# Nanobody substitutions against a DUF4325 domain-containing protein

The target was a DUF4325 domain-containing protein from the Patescibacteria group, or possibly one domain of it.

Target sequence: MTIQISKYGSLLVSRPAGHDAYLSAKAYLLNDSLDKIELDFSGVEVMTPSWLDEFLTPLKKEYGNKVELKFIENPTVQASLATISASEGK

Starting nanobody, numbered sequentially along the chain: QVQLQESGGGLVQAGGSLRLSCTTSGFDIKYAVLSWFRQAPGEEREFVGRILVGGGTTRYADSVKGRFTISRDNAKNTFYLQMNSLKTEDTAVYYCAALDLGRLERYWGQGTQVTVSS

In silico complex, binder last:
């Protein structure tokens, strides 16, 4: 299945908003039978590590390698991904 | 499968320059955020810098800003760390790393020693 991240807004900057987006996705879109979850980042204008950490971290913990990302050319998306992935051990 | 291998480390005098290379295989670095880290004896691994996909946007640790430059050659599946104005404090094992954005997987090299003598 594909989750359009910009459905949660084009300015994705706060931790509470990221948490709310994850809870919404879990309640209405996600289930245990999914083989693949694609996150589509088209339409995102600004993203912060705080928003992304609240959405992606629990999703990756639950679904692991089933999570795939698309349309990640936006620099704030890439920087947020790098921040939550690289600096988690620091 | 996926392999990252650093090369170009060695002994250099303070004020000198050194260029590290990271040769990769098993994935396409065009779609990866590429980074360098370092670890001195008795210290935790420290971020040195990274370069994003596409436009070459970079970020560096304050301790190396203005002296170190990351670049990539996607066609050769290789990326680099140019180190100028080296200081004895830059002595460390340097690690290259790649974050494959498609799968959210991070891969590490084995490390190369850089020793800066006074």
């Amino acid at each position: 299945m594909t989750i359009q991240i910009s459905k949660y807004g084009s300015l994705l900057v706060s931790r509470p908003a990221g948490h709310d987006a994850y809870l919404s996705a879990k309640a209405y879109l996600l289930n245990d039978s999914l083989d693949k979850i694609e996150l589509d980042f088209s339409g995102v204008e600004v993203m912060t590590p705080s928003w992304l950490d609240e959405f992606l971290t629990p999703l990756k913990k639950e679904y692991g390698n089933k999570v795939e990302l698309k349309f990640i050319e936006n620099p704030t998306v890439q920087a947020s991904l790098a921040t939550i992935s690289a600096s988690e051990g620091k | 499968q996926v392999q990252l291998q650093e090369s170009g480390g060695g002994l250099v005098q303070a004020g000198g320059s050194l260029r590290l290379s990271c040769t990769t295989s098993g994935f396409d670095i065009k779609y990866a955020v590429l980074s360098w880290f370092r670890q001195a004896p008795g210290e935790e691994r420290e971020f040195v810098g990274r370069i994003l996909v596409g436009g070459g946007t970079t970020r560096y640790a304050d301790s190396v800003k203005g002296r170190f430059t990351i670049s990539r050659d996607n066609a050769k599946n290789t990326f680099y760390l140019q180190m100028n104005s080296l200081k004895t404090e830059d002595t460390a094992v340097y690690y290259c790393a790649a974050l494959d954005l498609g799968r959210l997987e991070r891969y590490w090299g084995q490390g190369t020693q850089v020793t800066v003598s006074s």

All structures and changes in binding were computed predictions, not measurements.

## L104E

The CDR3 mutant L104E ranked worse than the starting design. L104 had rested against target L56 and K60, both helical, and L69 on a strand, whereas the mutant could not be placed reliably on the target. Although glutamate could in principle pair with K60, the cost of putting a charge beside two leucines probably outweighed that benefit. Leucine was retained.

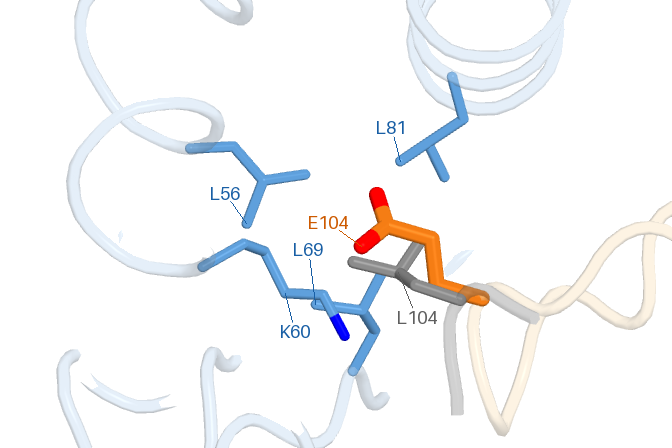
L104E, with the old side chain in gray, the new one in orange and target L56, K60, L69 and L81 in blue. The close-ups each come from a single predicted structure, whose polar contacts are dashed; the text follows the consensus of the predictions, so the two can differ.

## R103Y

R103Y, also in CDR3, ranked about the same as the starting design and was not adopted. Arginine had formed a salt bridge with target E68. Tyrosine instead lay against E68 and made a backbone hydrogen bond to target K60, while binder L104 lost its contact with K60. The salt bridge thus appeared replaceable, perhaps because the new contacts compensated for it.

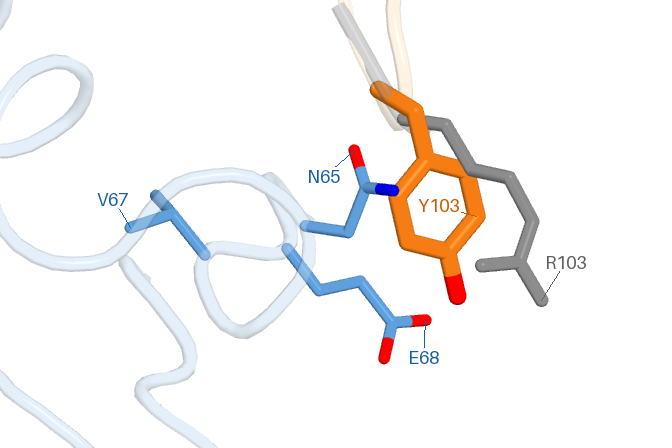
R103Y beside target N65, V67 and E68.

## L99F

With L99F in CDR3, the design ranked worse. L99 had contacted S85 on a target helix, and the mutant gave no dependable binding geometry. A rigid ring may have been hard to accommodate beside this small polar residue in the starting design, but no new contacts were available to establish a cause.

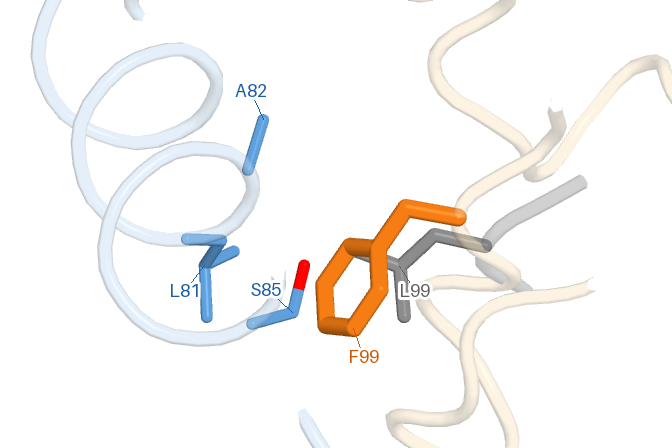
L99F with target L81, A82 and S85.

## R106K

The conservative CDR3 substitution R106K ranked worse. R106 had lain against target A86, but with lysine the modelled complex became uncertain. Since both side chains are positive, the result suggested that arginine offered something beyond charge, possibly its reach or its flat guanidinium group with several hydrogen-bond donors.

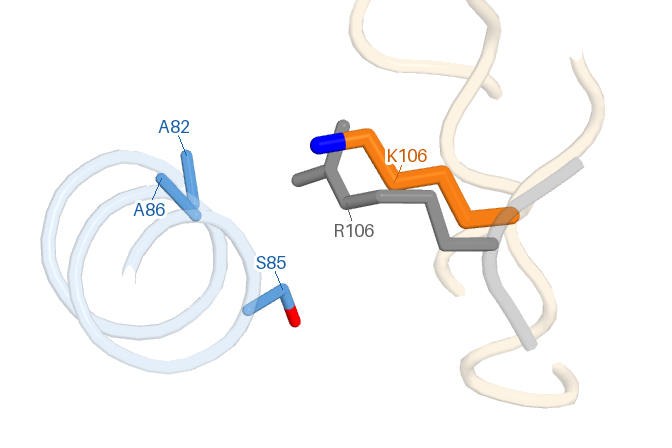
R106K near target A82, S85 and A86.

## L104R

L104R ranked worse, leaving the starting design as the running best. The packing of leucine against target L56, K60 and L69 gave way to a complex with no reliable arrangement. Both charges had now fared poorly at this position, which pointed to a preference for a hydrophobic side chain at this largely nonpolar patch.

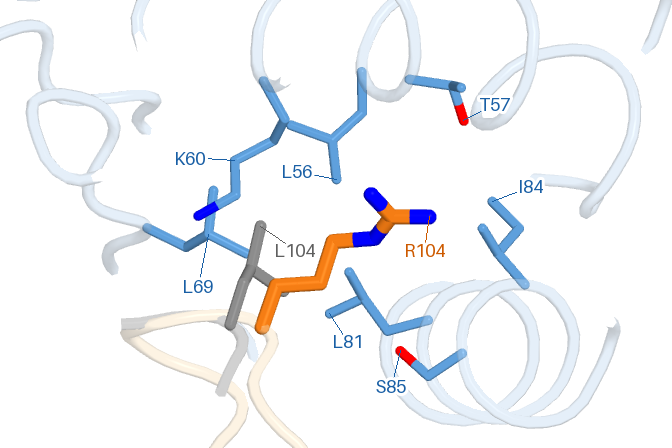
L104R among target L56, T57, K60, L69, L81, I84 and S85.

## G55L

The CDR2 mutant G55L ranked better and became the running best. Glycine had made no consistent target contact, whereas leucine reached the helical target residues P75 and Q78. Its neighbors also shifted. Binder Y31 gained contacts with target I72 and Q78, binder L52 exchanged target P75 and Q78 for A82, and binder V53 lost its backbone hydrogen bond to Q78. Covering the nonpolar proline ring plausibly helped, although the rearrangement may also have contributed.

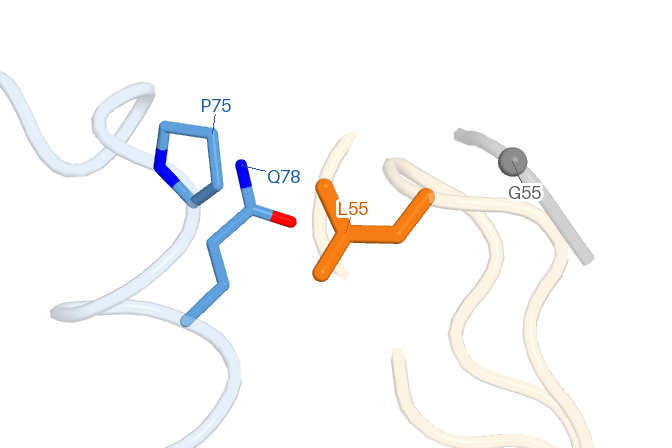
G55L with target P75 and Q78, the old binder superimposed on the new pose.

## V33D

V33D, in CDR1, ranked far worse than the running best. Valine had sat against target A82, and no trustworthy placement emerged with aspartate. The methyl group of alanine offers a carboxylate no partner, so the likely penalty was stripping water from a charge without compensation. Valine was kept.

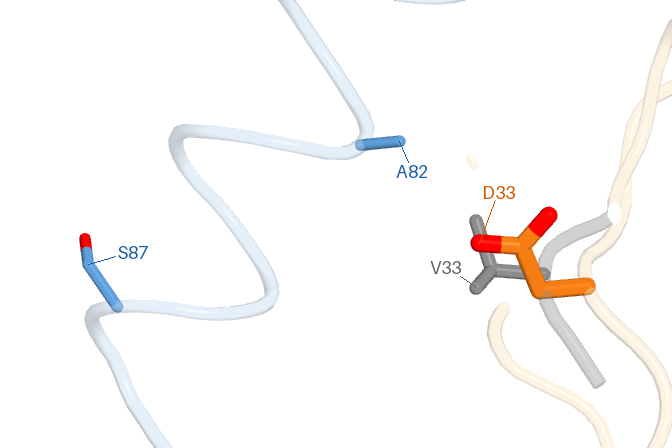
V33D near target A82 and S87.

## R106Q

The neutral substitution R106Q ranked worse and was dropped. In the running best, R106 packed against target S87, while glutamine only grazed A86 and S87. Together with R106K, this suggested that neither a positive charge nor a polar amide could stand in for the longer arginine side chain.

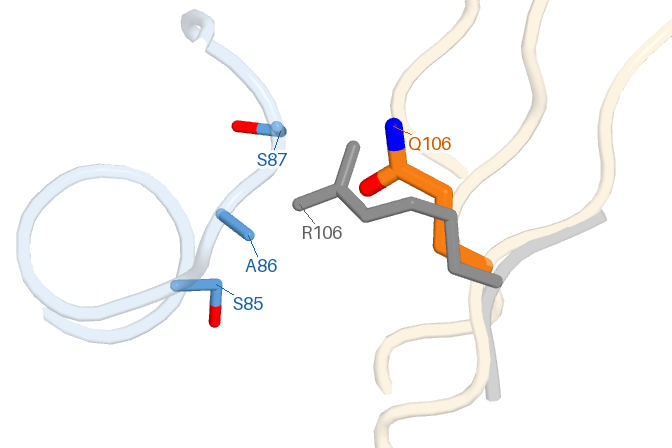
R106Q beside target S85, A86 and S87.

## Y31K

Y31K in CDR1 left the ranking essentially unchanged. Tyrosine had contacted target I72, E73 and Q78, and lysine replaced this packing with a salt bridge to E73 in a target loop. Elsewhere, binder F37 reached target E88 and binder R103 gained a backbone hydrogen bond to target K60, while binder L101 lost target Q78. Gains and losses apparently balanced, and tyrosine stayed.

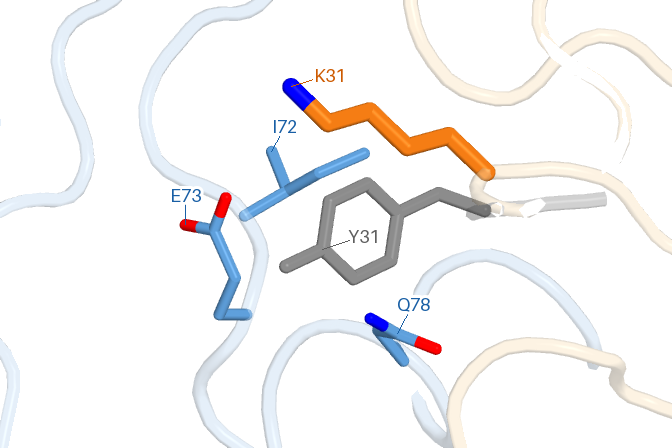
Y31K with target I72, E73 and Q78.

## L101K

The CDR3 mutant L101K ranked far worse and was discarded. Leucine had fitted against target Q78 and L81, about one helical turn apart, but the mutant had no well-defined position on the target. A charged amine was probably a poor match for the hydrophobic surface around L81.

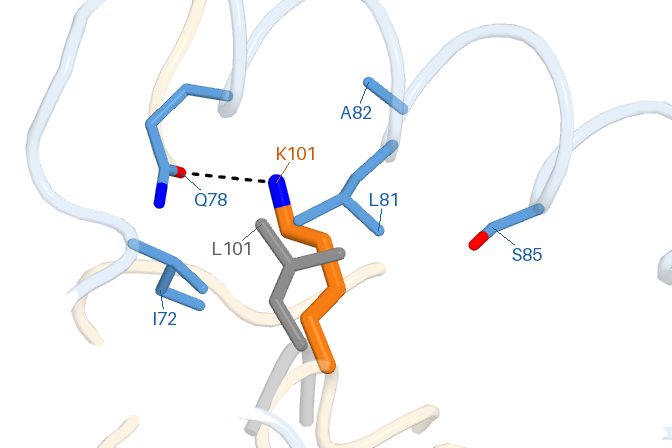
L101K among target I72, Q78, L81, A82 and S85.

## L99Y

L99Y ranked far better and joined G55L in the running best. L99 had by then only brushed target S85, whereas tyrosine packed against it, and binder L101 lost its contact with target Q78. These modest changes did not explain so large a gain. The hydroxyl may suit the polar surroundings better than the bare ring of phenylalanine did, but L99F was tested before G55L, so the comparison did not isolate that group.

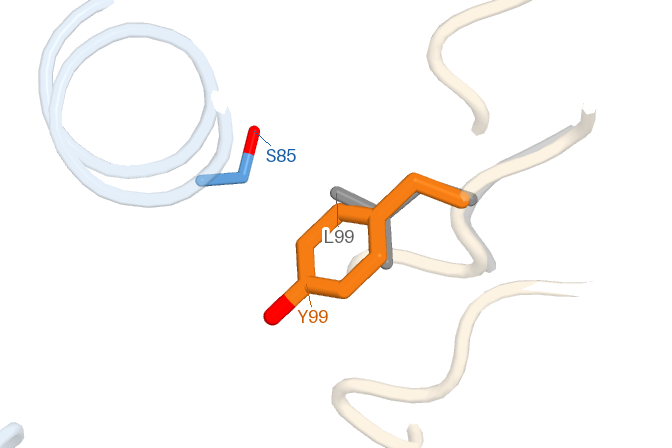
L99Y beside target S85.

## L101A

Shortened by L101A, the design ranked far worse. Leucine had packed against target L81, while alanine made only glancing contact with target L69, I72 and L81. New contacts of binder L55 with target Q78 and binder L104 with target V67 did not compensate. Taken with L101K, the result implied that this position needed nonpolar bulk, and that avoiding charge was not enough.

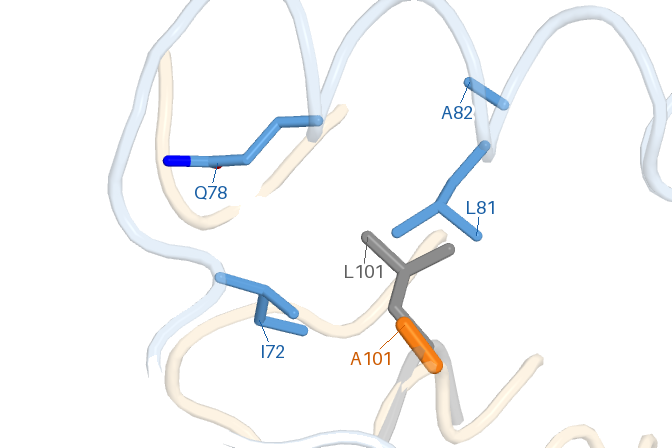
L101A with target I72, Q78, L81 and A82.

## L55Y

L55Y ranked worse, so leucine remained in CDR2. Tyrosine preserved the contact with target P75, added one with Q78 and hydrogen-bonded to the backbone of target E73. Binder L101 also regained target Q78. However, binder Y31 lost Q78 and binder L52 lost target A82. The larger ring may have gained its own contacts at the expense of its neighbors' packing.

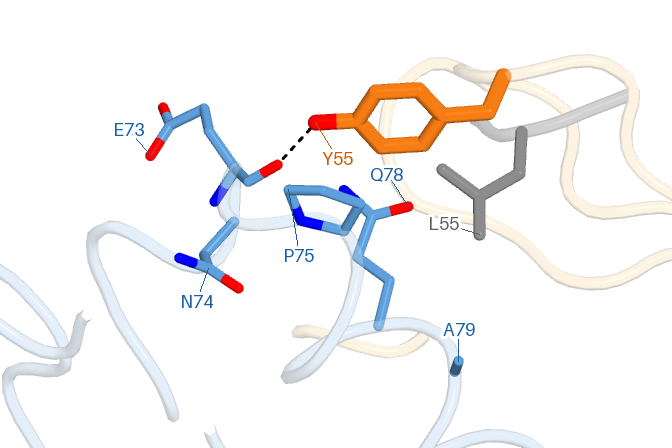
L55Y among target E73, N74, P75, Q78 and A79.

## L101F

L101F ranked better and was carried forward with G55L/L99Y. Where leucine had contacted only target L81, phenylalanine spanned I72 in a target loop and Q78, L81 and A82 on the helix. The broad nonpolar ring probably filled the space between them more completely, consistent with the poor results for small alanine and charged lysine.

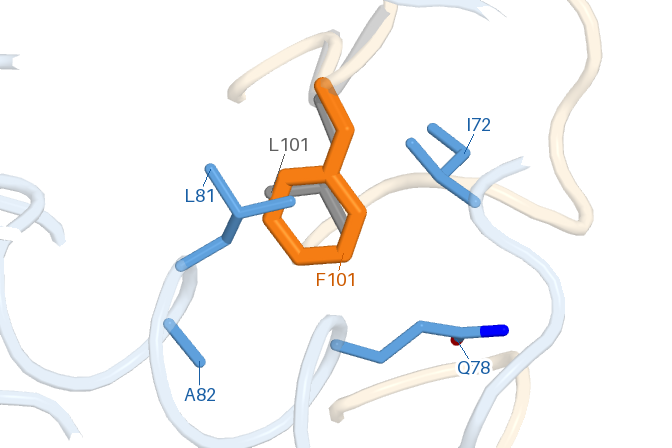
L101F among target I72, Q78, L81 and A82.

## G102P

At the next CDR3 position, G102P ranked better and entered the running best. Glycine had formed a backbone-to-backbone hydrogen bond with the target strand at L69. Proline maintained it and added packing against target I72. Because its ring restricts backbone rotation, proline may also have held the loop in a shape suited to that bond.

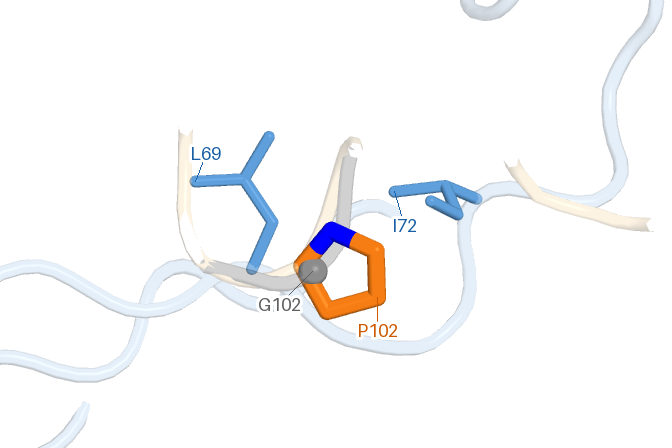
G102P beside target L69 and I72.

## P102K

The mutant P102K ranked worse and was not kept. The main-chain hydrogen bond with target L69 survived, but the contact with target I72 disappeared. Since glycine, proline and lysine all made the bond, the advantage of proline more likely came from its packing, its rigidity or both.

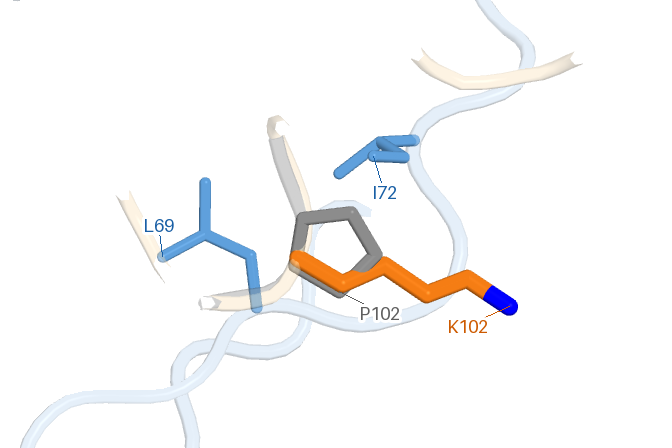
P102K with target L69 and I72.

## Y99D

Y99D ranked worse than the running best. The packing of tyrosine against target S85 was replaced by an aspartate contact with target S87, and binder L52 lost target Q78. Binder F37 reached target G89, and salt bridges formed from binder E44 to target K90 and from binder R50 to target E88. These pairs near the target's C-terminus, possibly exposed to water, apparently could not make up for the lost packing.

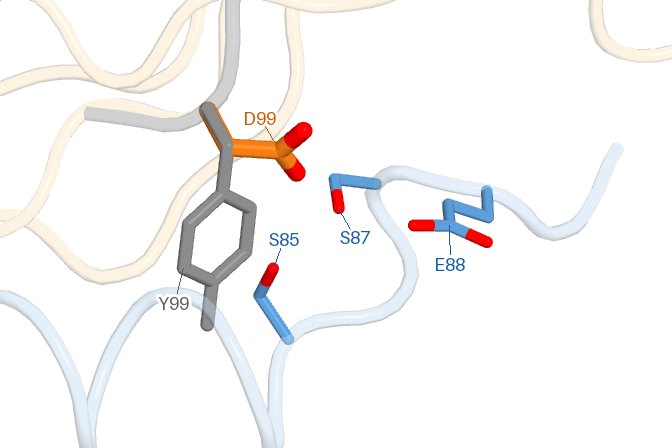
Y99D near target S85, S87 and E88.

## P102Y

P102Y ranked worse, and proline was retained. Tyrosine kept both the backbone hydrogen bond with target L69 and the contact with I72, and it also reached target K70. Binder Y31 gained target Q78 but lost its hydrogen bond to target E73. Contact with I72 was therefore not sufficient, and the decline may have reflected a more flexible loop or the lost Y31 bond.

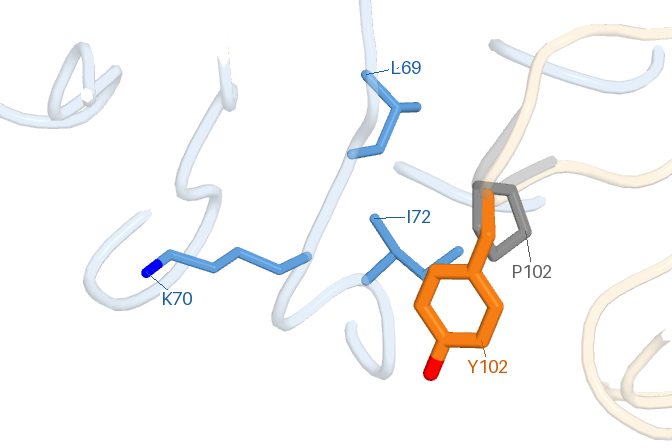
P102Y beside target L69, K70 and I72.

## G55L/L99Y/L101F/G102P

The best design overall carried G55L/L99Y/L101F/G102P. It ranked far better than the starting design, and its interface was predicted with confidence.

Final sequence: QVQLQESGGGLVQAGGSLRLSCTTSGFDIKYAVLSWFRQAPGEEREFVGRILVGLGTTRYADSVKGRFTISRDNAKNTFYLQMNSLKTEDTAVYYCAAYDFPRLERYWGQGTQVTVSS

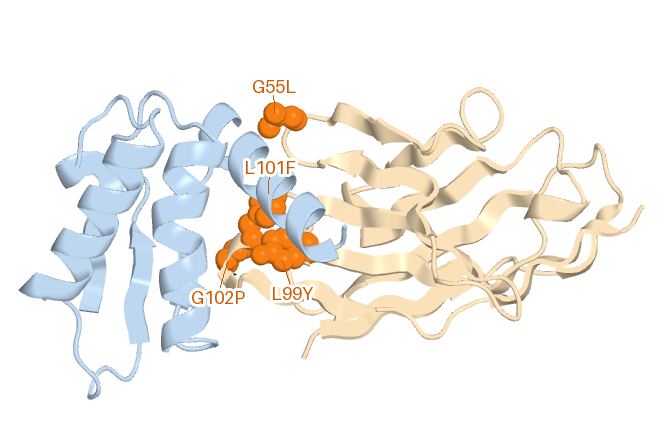
The final complex, with the target in pale blue, the binder in pale orange and side chains that differ from the start as orange spheres.

## What the predictions favored

The predictions favored a largely nonpolar interface centered on CDR3. Binder position 101 did best with a large hydrophobic ring spanning target I72, Q78, L81 and A82. At position 102, rigid proline, hydrogen-bonded to the backbone of target L69 and resting on I72, outranked glycine, lysine and tyrosine. Position 104 favored leucine over charged residues against target L56, K60 and L69. Beside target S85, the preferred binder residues were tyrosine at 99 and arginine at 106, which hydrogen-bonded to the S85 backbone in the final model.

The other loops supplied aliphatic support, with binder V33 on target A82, L52 on target Q78 and A82, and L55 on target P75. Binder position 31 accepted tyrosine or lysine, and position 103 arginine or tyrosine. Binder E105 formed a salt bridge with target K60, but neither it nor L52 was varied.

The predictions argued against charge at the nonpolar contacts of binder positions 33, 101 and 104, a small side chain at 101, aspartate at 99, tyrosine at 55, and lysine or glutamine at 106. Phenylalanine at 99 was also disfavored, at least in the starting design. Added hydrogen bonds or salt bridges did not improve predicted binding in the mutants that lost existing packing to gain them.